Design review: an antibody Fv against the YjdM C-terminal domain

The binder covered a face of the target made of strands and neighboring loops, where nonpolar side chains and an exposed tryptophan sat among lysines, arginines and acids. The target was the bacterial protein YjdM C-terminal domain-containing protein. The binder paired a heavy chain (HC) with a light chain (LC). Structures and effects on binding alike were computed; nothing here was measured. Residues are numbered sequentially along each chain, not by an antibody scheme.

Target sequence: MEEMKVVDSNWNELVAGDSITVIQNLKPKWAKDIKKGTAVKNIRLVAGDPELIEGRVEGVVMYLKTCFVKKLTKK

Starting binder: VH: EVKLVESGGGLVQPGGSLKLSCATSGFDILRSRMYWVRQNSEKRLEWVAFITGSQDEKFYADIVKGRFTISRDNAKNTLYLQMSRLKSEDTAMYYCTRREIPVPGPESQQPDPDDWGQGTLVTVSA VL: DIQMTQTTSSLSASLGDRVTISCRASQDVKKLVNWYQQKPDGTVKLLIFYASKLESGVPSRFSGSGSGTDYSLTISNLEQEDIATYFCQQYYDDPPTFGGGTKLEIL

Modelled complex:
């Protein structure tokens, strides 16, 4: 039985609680534009949709396409 | 066209039960936060319960916690509110409302409105 | 929960007037404020989102402003159809909470 993995734009696995940055400018419907490099903490996964994650950006809960995000790793 | 149609209201005695339904169409219920909001005779609006989109998390106002249960049937595009141990202070017009969860892309998109149903009246009276 | 306060519960004005309805949040809500119009028949319509953005199809005589804890809705050139109750709502933190409403009557 194959389980779906949620991966960022570089094929790194994403799990709930991860932090990410957006890799390009994004234009949400009823909130401020999201600039490339914006960090989003404490993401959640979207059940049944491995191409989306859930994150809060400046107070607004959004679904972010995983192809537009990069996992933040410690260094 | 977004539609939200509430039903199931009526007259009930204190201690009784009712189940409200909200039939939805024209949007993806899994990409929305769905709310029950009530308006009392003094015209004050208060949230009652909401259910998140993908996380299926349920939240309740303290005054209804333990008595009301929000649920949804995604295959039928229907939101429910099971109300039990009803009190006179639960008398209100109950609205089903939604807020779309944005999925931003690189291009500008038109804002989506919040949407409200017409309401269903619940009267709790001896 | 974040409280939203509309201190004016009712307001009377004449056709063509300009009125301003105020709303105060109990904490900074980062402009995540909606304004709703509820017509006498009970129907509710979103007018303004993100404190100042006009919803599609809403006349430009409606405008919103504010930041932090203080927000307002301004209606210019009042028309008969503007008879309604106006509610603010914050959506910064769950649960989303409403102001007590301001009923507008036109003389």
């Amino acid at each position: 039985m194959e389980e779906m993995k949620v991966v960022d734009s570089n094929w790194n696995e994403l799990v709930a609680g991860d932090s990410i940055t957006v890799i390009q400018n994004l234009k949400p419907k009823w909130a401020k534009d999201i600039k490339k490099g914006t960090a989003v903490k404490n993401i959640r996964l979207v059940a049944g949709d491995p191409e989306l994650i859930e994150g809060r950006v400046e107070g607004v809960v959004m679904y972010l396409k995983t192809c537009f995000v990069k996992k933040l790793t410690k260094k | 066209e977004v539609k939200l149609v509430e039903s199931g209201g009526g007259l009930v005695q204190p201690g009784g039960s009712l189940k409200l339904s909200c039939a939805t169409s024209g949007f993806d219920i899994l990409r929305s936060r769905m709310y029950w909001v009530r308006q009392n005779s003094e015209k004050r609006l208060e949230w009652v319960a909401f259910i998140t989109g993908s996380q299926d998390e349920k939240f309740y106002a303290d005054i209804v916690k333990g008595r009301f249960t929000i649920s949804r049937d995604n295959a039928k595009n229907t939101l429910y509110l099971q109300m039990s141990r009803l009190k006179s202070e639960d008398t209100a017009m109950y609205y089903c409302t939604r807020r779309e969860i944005p999925v931003p892309g690189p291009e500008s998109q038109q804002p989506d409105p919040d949407d409200w149903g017409q309401g269903t009246l619940v009267t709790v009276s001896a | 929960d974040i409280q939203m306060t509309q201190t004016t519960s009712s307001l009377s004005a004449s056709l063509g007037d300009r009125v301003t309805i105020s709303c105060r949040a109990s904490q900074d809500v980062k402009k995540l404020v909606n304004w709703y119009q509820q017509k006498p028949d009970g129907t509710v319509k979103l007018l303004i989102f993100y404190a100042s953005k006009l919803e599609s199809g809403v006349p430009s005589r409606f405008s919103g402003s504010g930041s932090g804890t203080d927000y307002s809705l301004t209606i210019s050139n009042l028309e008969q159809e503007d008879i309604a109750t106006y509610f603010c709502q914050q959506y910064y933190d769950d649960p989303p909470t409403f102001g007590g409403g301001t009923k507008l009557e036109i003389l």

In the starting model, the third heavy-chain loop (CDR-H3) did most of the work. HC Ile101, Pro102 and Pro104 lay on target residues including Trp30, Met62 and Tyr63, while HC Glu100 paired with target Lys29. In CDR-H2, HC Glu57 paired with target Arg44. LC Leu32, Phe49 and Tyr91 added nonpolar contact near target Trp30 and Val60. HC Arg33 sat close to target Arg56, positive against positive.

Trial 1 combined HC p.Arg33Met/p.Thr52Glu/p.Gly105Glu. With these edits made, binding to the target would probably be improved. Met33 removed the clash of like charges at target Arg56. Glu52, in CDR-H2, formed a salt bridge with target Arg44, though it also came near target Glu54. Glu105, in CDR-H3, kept the backbone bond to target Lys27 and added a salt bridge with Lys65. Better charge matching plausibly helped. All three edits entered the working design.

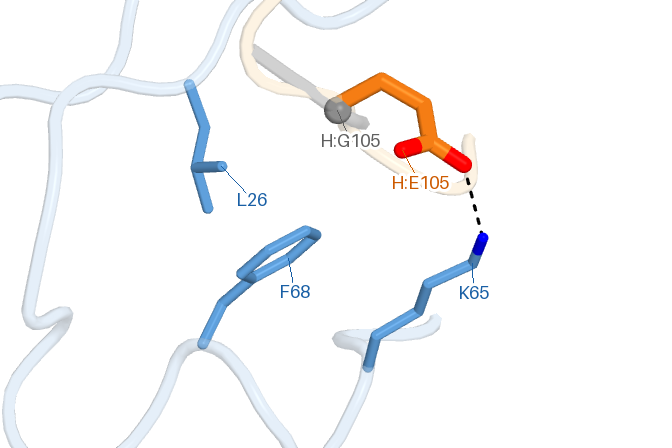
HC p.Gly105Glu near target Leu26, Lys65 and Phe68, with the old side chain gray, the new one orange and target residues blue. Each close-up shows one of several predicted models, with close polar atoms joined by dashes; the description keeps to bonds found in a majority of the models.

Trial 2 evaluated HC p.Ser54Pro/p.Glu57Asp/p.Pro104Ala/p.Asp112Pro for their effect on binding, and the predicted call was unfavorable. Pro54 lost a backbone hydrogen bond to target Tyr63. Asp57 kept the salt bridge with Arg44. Ala104 still met Leu26 but gave up Pro28, Ile34, Met62 and Leu64, and Pro112 left Lys29. The contacts did not settle which edit was responsible, and the working design stood.

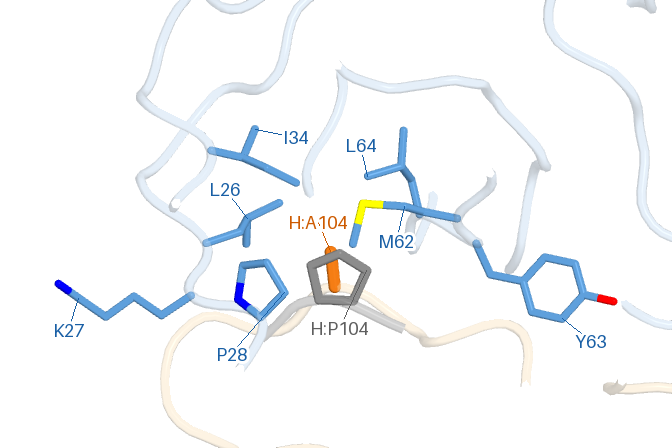
HC p.Pro104Ala near target Leu26, Lys27, Pro28, Ile34, Met62, Tyr63 and Leu64.

Trial 3 took HC p.Gly53Tyr/p.Pro102Ile/p.Glu107Gln. The variant's predicted grip on the target neither tightened nor loosened appreciably. Tyr53 gained contact with target Val46 and Tyr63, and Ile102 kept Trp30 and Met62 while reaching Pro28. Residue 107 only grazed Lys27 either way. Elsewhere, HC Arg31 came off Tyr63 and HC Gln55 off Arg44, so gains and losses may have offset. The edits were not carried forward.

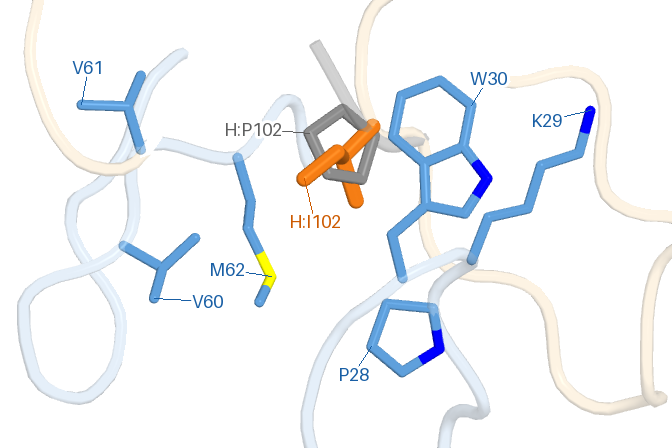
HC p.Pro102Ile near target Pro28, Lys29, Trp30, Val60, Val61 and Met62.

Trial 4 joined HC p.Glu100Gln/p.Asp112Asn with LC p.Tyr50Ile/p.Tyr92Phe. Predicted call: worse. HC Glu100 had held a salt bridge with target Lys29; Gln100 rested on Trp30 instead. Asn112 also left Lys29. LC Ile50, in CDR-L2, kept Ala31 but exchanged Lys32 for Trp30, and Phe92 changed little. Gln carries no charge, so losing the pairing with Lys29 may have contributed. The working design was unchanged.

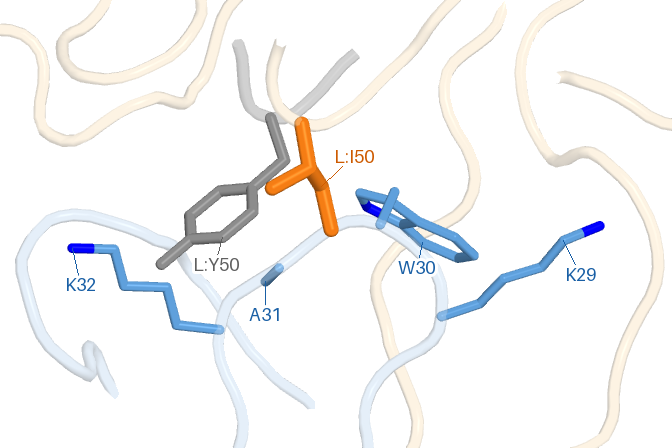
LC p.Tyr50Ile near target Lys29, Trp30, Ala31 and Lys32.

Trial 5 put HC p.Arg99Glu/p.Pro104Gly together with LC p.Leu32Ala. With these made, binding would probably be severely compromised. HC Glu99 made only slight contact with target Trp30, where Arg99 had lain against it. Gly104 lost all the side-chain packing of Pro104, keeping just a backbone bond to Tyr63. LC Ala32, in CDR-L1, no longer reached Ala31 or Val60. Loss of nonpolar surface at two positions is a likely reason. None of the edits was kept.

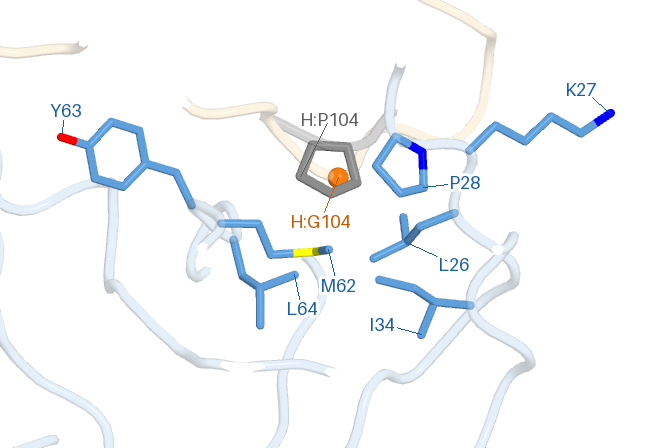
HC p.Pro104Gly near target Leu26, Lys27, Pro28, Ile34, Met62, Tyr63 and Leu64.

Trial 6 evaluated HC p.Glu57Gln/p.Glu100Ser/p.Ile101Asp/p.Ser108Asp, and the predicted call was strongly unfavorable. Before the edits, Glu57 paired with target Arg44, Glu100 with Lys29, and Ile101 lay on Val61, Met62 and Tyr63. The model could not place the edited binder reliably, so its new contacts cannot be read. A charged Asp101 facing that largely nonpolar strand may have been costly. The working design stayed.

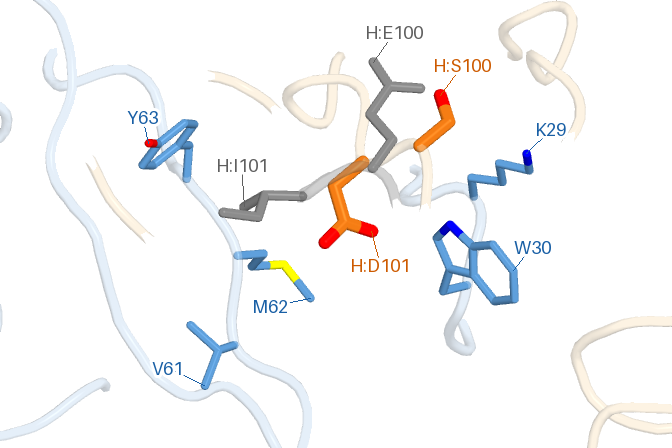
HC p.Ile101Asp and p.Glu100Ser near target Lys29, Trp30, Val61, Met62 and Tyr63.

Trial 7 made HC p.Ser54Asp/p.Pro102Ile/p.Ser108Phe. The variant's grip on the target was predicted to loosen. Asp54 gained contact with target Val46 and a hydrogen bond to the backbone of Ala47, but sat close to Glu54 of the target. Ile102 again kept its neighbors, and Phe108 made only light contact with Lys27 and Lys29. Repulsion between the two acids may have weighed against the set, which was dropped.

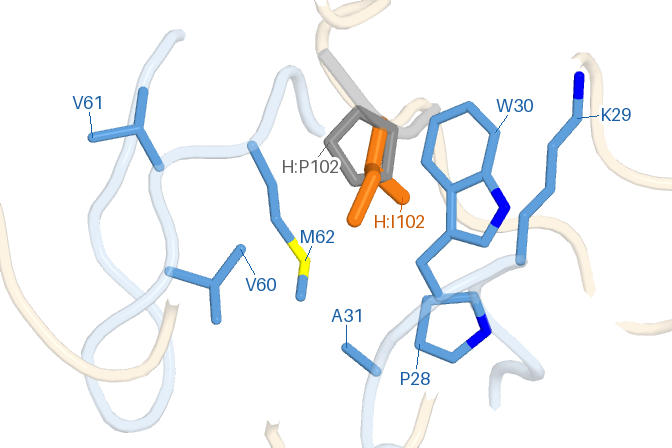
HC p.Pro102Ile near target Pro28, Lys29, Trp30, Ala31, Val60, Val61 and Met62.

Trial 8 combined HC p.Ser108Ile/p.Asp112Gln with LC p.Leu32Tyr/p.Phe49Tyr. Predicted call: better. LC Tyr32 kept Ala31 and Val60 and added a hydrogen bond to target Glu58. LC Tyr49 stayed on Trp30 and also met Lys29. HC Ile108 now packed against Lys27. HC Glu100 lost its salt bridge with Lys29, but LC Glu55 formed one. Tyr's pairing of an aromatic ring with a polar hydroxyl plausibly suited the mixed surface at position 32. All four edits joined the working design.

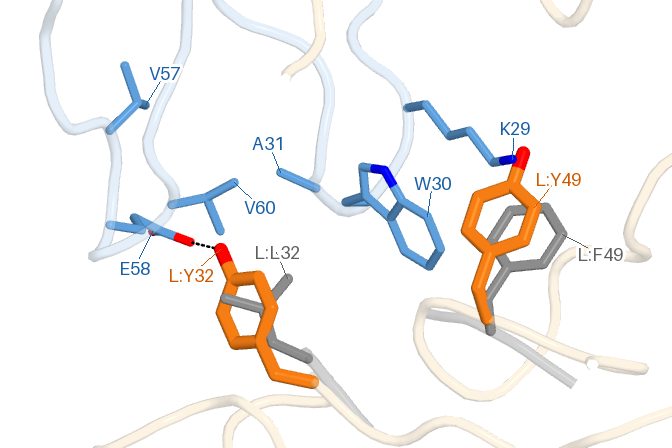
LC p.Leu32Tyr and p.Phe49Tyr near target Lys29, Trp30, Ala31, Val57, Glu58 and Val60.

Trial 9 joined HC p.Pro102Lys/p.Pro104Ile with LC p.Asn34Gln. With these made, binding would probably be severely compromised. Lys102 kept target Trp30 and its backbone bonding to Tyr63 but lost Met62. Ile104 held most of its nonpolar neighbors, except Ile34. HC Arg99 came away from Trp30, while LC Asp94 gained a salt bridge with Arg56. The positive charge of Lys102 may have suited nonpolar Met62 poorly. The edits were left out.

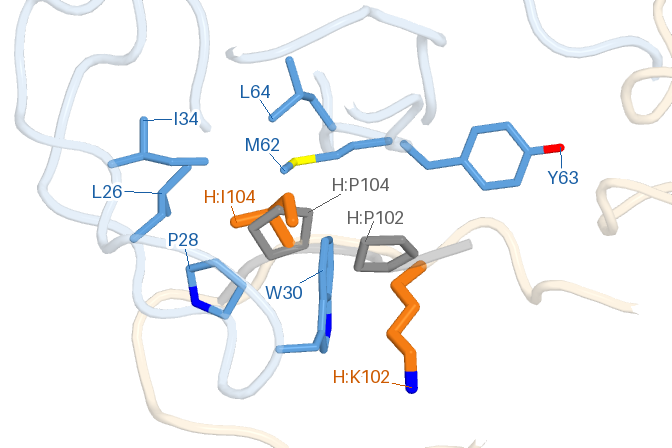
HC p.Pro104Ile and p.Pro102Lys near target Leu26, Pro28, Trp30, Ile34, Met62, Tyr63 and Leu64.

Trial 10 evaluated HC p.Ile101Leu/p.Val103Ile with LC p.Tyr50Trp, and the predicted call was strongly unfavorable. Leu101 lost target Met62, Ile103 gained Leu52, and LC Trp50 touched the same residues as Tyr50. HC Glu52 lost its salt bridge with Arg44, and HC Gln55 let go of Glu54. The lost charge pairing may explain part of the drop, though not clearly its size. The working design remained.

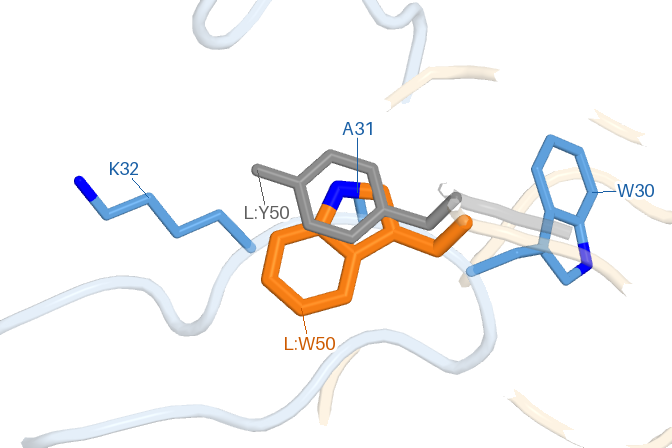
LC p.Tyr50Trp near target Trp30, Ala31 and Lys32.

Trial 11 took HC p.Gln55Glu/p.Ile108Ser with LC p.Tyr32Pro. The variant's predicted grip on the target loosened. HC Glu55 formed a salt bridge with target Arg44 but gave up hydrogen bonds to Glu54 and the backbone of Leu45; HC Glu52 lost its own bridge to Arg44. Ser108 barely met Lys27, and LC Pro32 lost Ala31, Val60 and Glu58. Pro has neither the ring nor the hydroxyl of Tyr, a plausible cost. Nothing was carried forward.

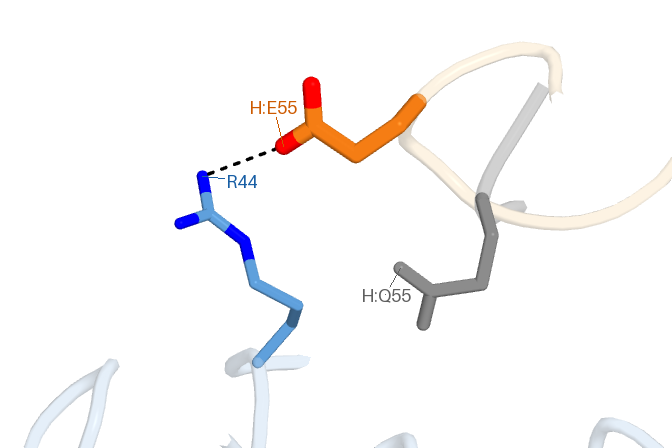
HC p.Gln55Glu near target Arg44, with the old binder laid onto the new pose.

Trial 12 combined HC p.Ile108Pro/p.Gln110Glu/p.Asp114Glu with LC p.Tyr32Leu. Predicted call: worse. HC Pro108 kept target Lys27, and HC Glu100 regained its salt bridge with Lys29. Against that, Glu114 left Trp30, HC Gln55 released Glu54, and LC Leu32 met Ala31 and Lys32 but lost Val60 and the hydrogen bond to Glu58. Leu cannot replace Tyr's hydroxyl, which may have mattered. The set was not adopted.

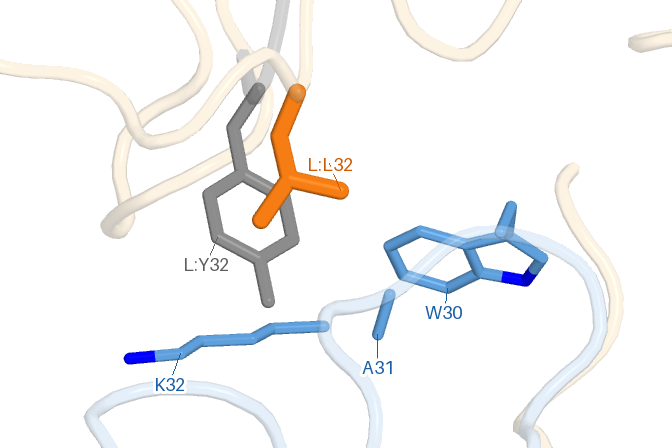
LC p.Tyr32Leu near target Trp30, Ala31 and Lys32, with the old binder laid onto the new pose.

Trial 13 made HC p.Pro104Ala/p.Pro111Asn/p.Pro113Ala. With these in place, binding would probably be improved. Ala104 kept target Leu26 and Pro28 and gained backbone bonding to Tyr63, but lost Ile34, Met62 and Leu64. Asn111 made no steady contact and Ala113 only brushed Trp30. HC Pro102 and Ile108 both moved onto Lys29. These contacts do not clearly explain the gain, and no edit was isolated. All three entered the working design.

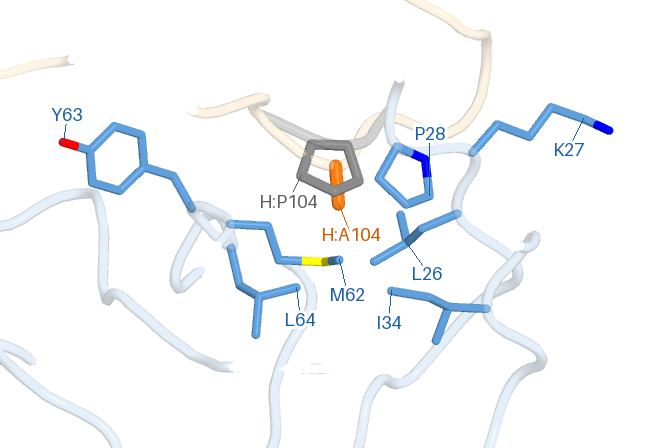
HC p.Pro104Ala near target Leu26, Lys27, Pro28, Ile34, Met62, Tyr63 and Leu64.

Trial 14 evaluated HC p.Arg31Lys/p.Ser54Thr/p.Glu105Leu/p.Pro106Lys, and the predicted call was neutral, with little change either way. Lys31 kept both the salt bridge with target Asp49 and contact with Tyr63, as expected from its matching charge. Thr54 made only light contacts. Leu105 stayed on Lys65 without the salt bridge, and Lys106 exchanged Leu26 and Phe68 for Gln24. The working design was retained.

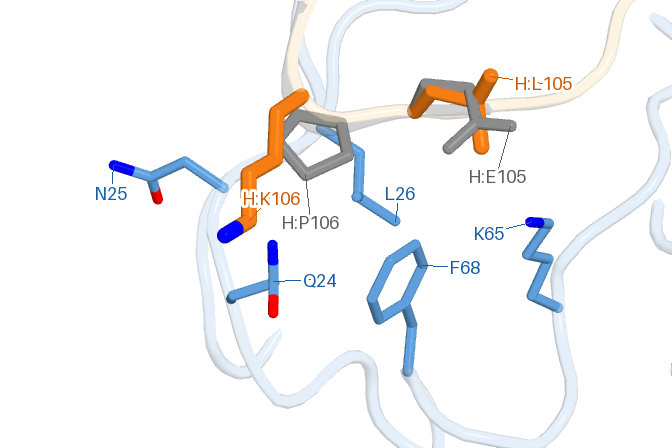
HC p.Glu105Leu and p.Pro106Lys near target Gln24, Asn25, Leu26, Lys65 and Phe68.

Trial 15 joined HC p.Ile101Phe with LC p.Tyr50Lys/p.Asp94Gly. The variant's predicted grip on the target loosened greatly. HC Phe101 kept Val61 and Tyr63 but lost Met62. LC Lys50 formed a salt bridge with target Asp33 at the expense of Ala31 and Lys32, and Gly94 lost a slight contact with Arg56. Phe is bulkier than Ile and may have fit this strand less well. The edits were not kept.

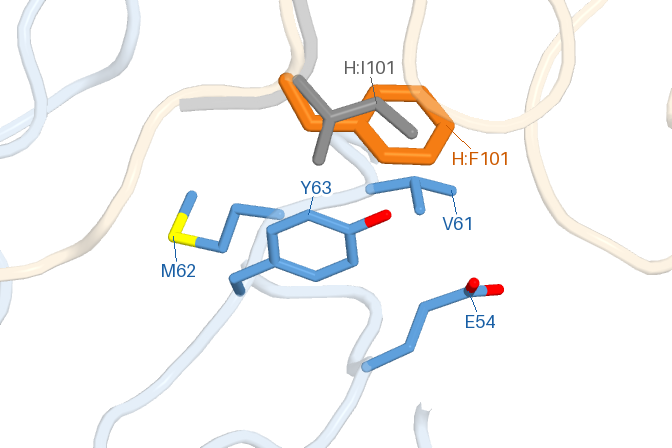
HC p.Ile101Phe near target Glu54, Val61, Met62 and Tyr63.

The best design overall was therefore the one reached in trial 13, carrying the edits of trials 1, 8 and 13. It was predicted to bind far better than the start, with a confidently modelled interface.

Final binder: VH: EVKLVESGGGLVQPGGSLKLSCATSGFDILRSMMYWVRQNSEKRLEWVAFIEGSQDEKFYADIVKGRFTISRDNAKNTLYLQMSRLKSEDTAMYYCTRREIPVAEPEIQQNQADDWGQGTLVTVSA VL: DIQMTQTTSSLSASLGDRVTISCRASQDVKKYVNWYQQKPDGTVKLLIYYASKLESGVPSRFSGSGSGTDYSLTISNLEQEDIATYFCQQYYDDPPTFGGGTKLEIL

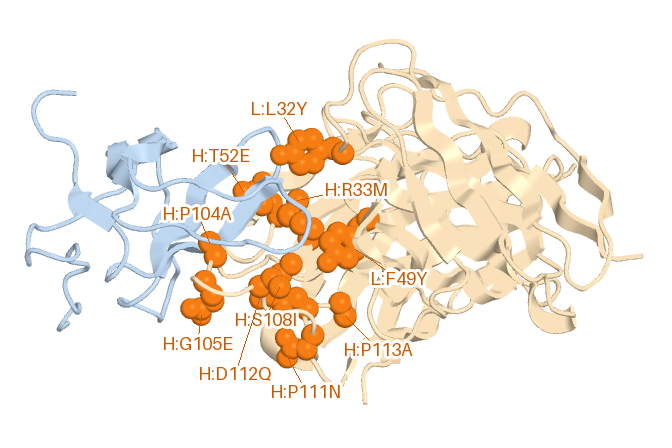
The whole final complex, target pale blue and binder pale orange, with side chains that differ from the start as orange spheres.

The predictions favored a binder that set a compact nonpolar CDR-H3 against the target's strand and ringed it with matched charges and tyrosines. HC Ile101 belonged on Val61, Met62 and Tyr63: Asp, Leu and Phe all appeared in strongly unfavorable sets. At HC 102, Pro served well, Ile was tolerated in one set, and Lys fared badly. HC 104 favored a small nonpolar residue, though Ala appeared in both a losing and a winning set; Gly and Ile came only with large losses. Acids at HC 52 and 57 suited Arg44, and HC Glu100 suited Lys29 or the backbone of Trp30. HC 105 accepted Glu or Leu. On the light chain, Tyr32 was favored over Leu, Pro and Ala, and Tyr50 over Ile, Trp and Lys, while Tyr49 suited Trp30 and Lys29. The patterns to avoid were positive charge beside Arg56, an acid at HC 54 near Glu54, and charge at HC 101. Most edits were tried in groups, so these preferences are leads to be tested singly.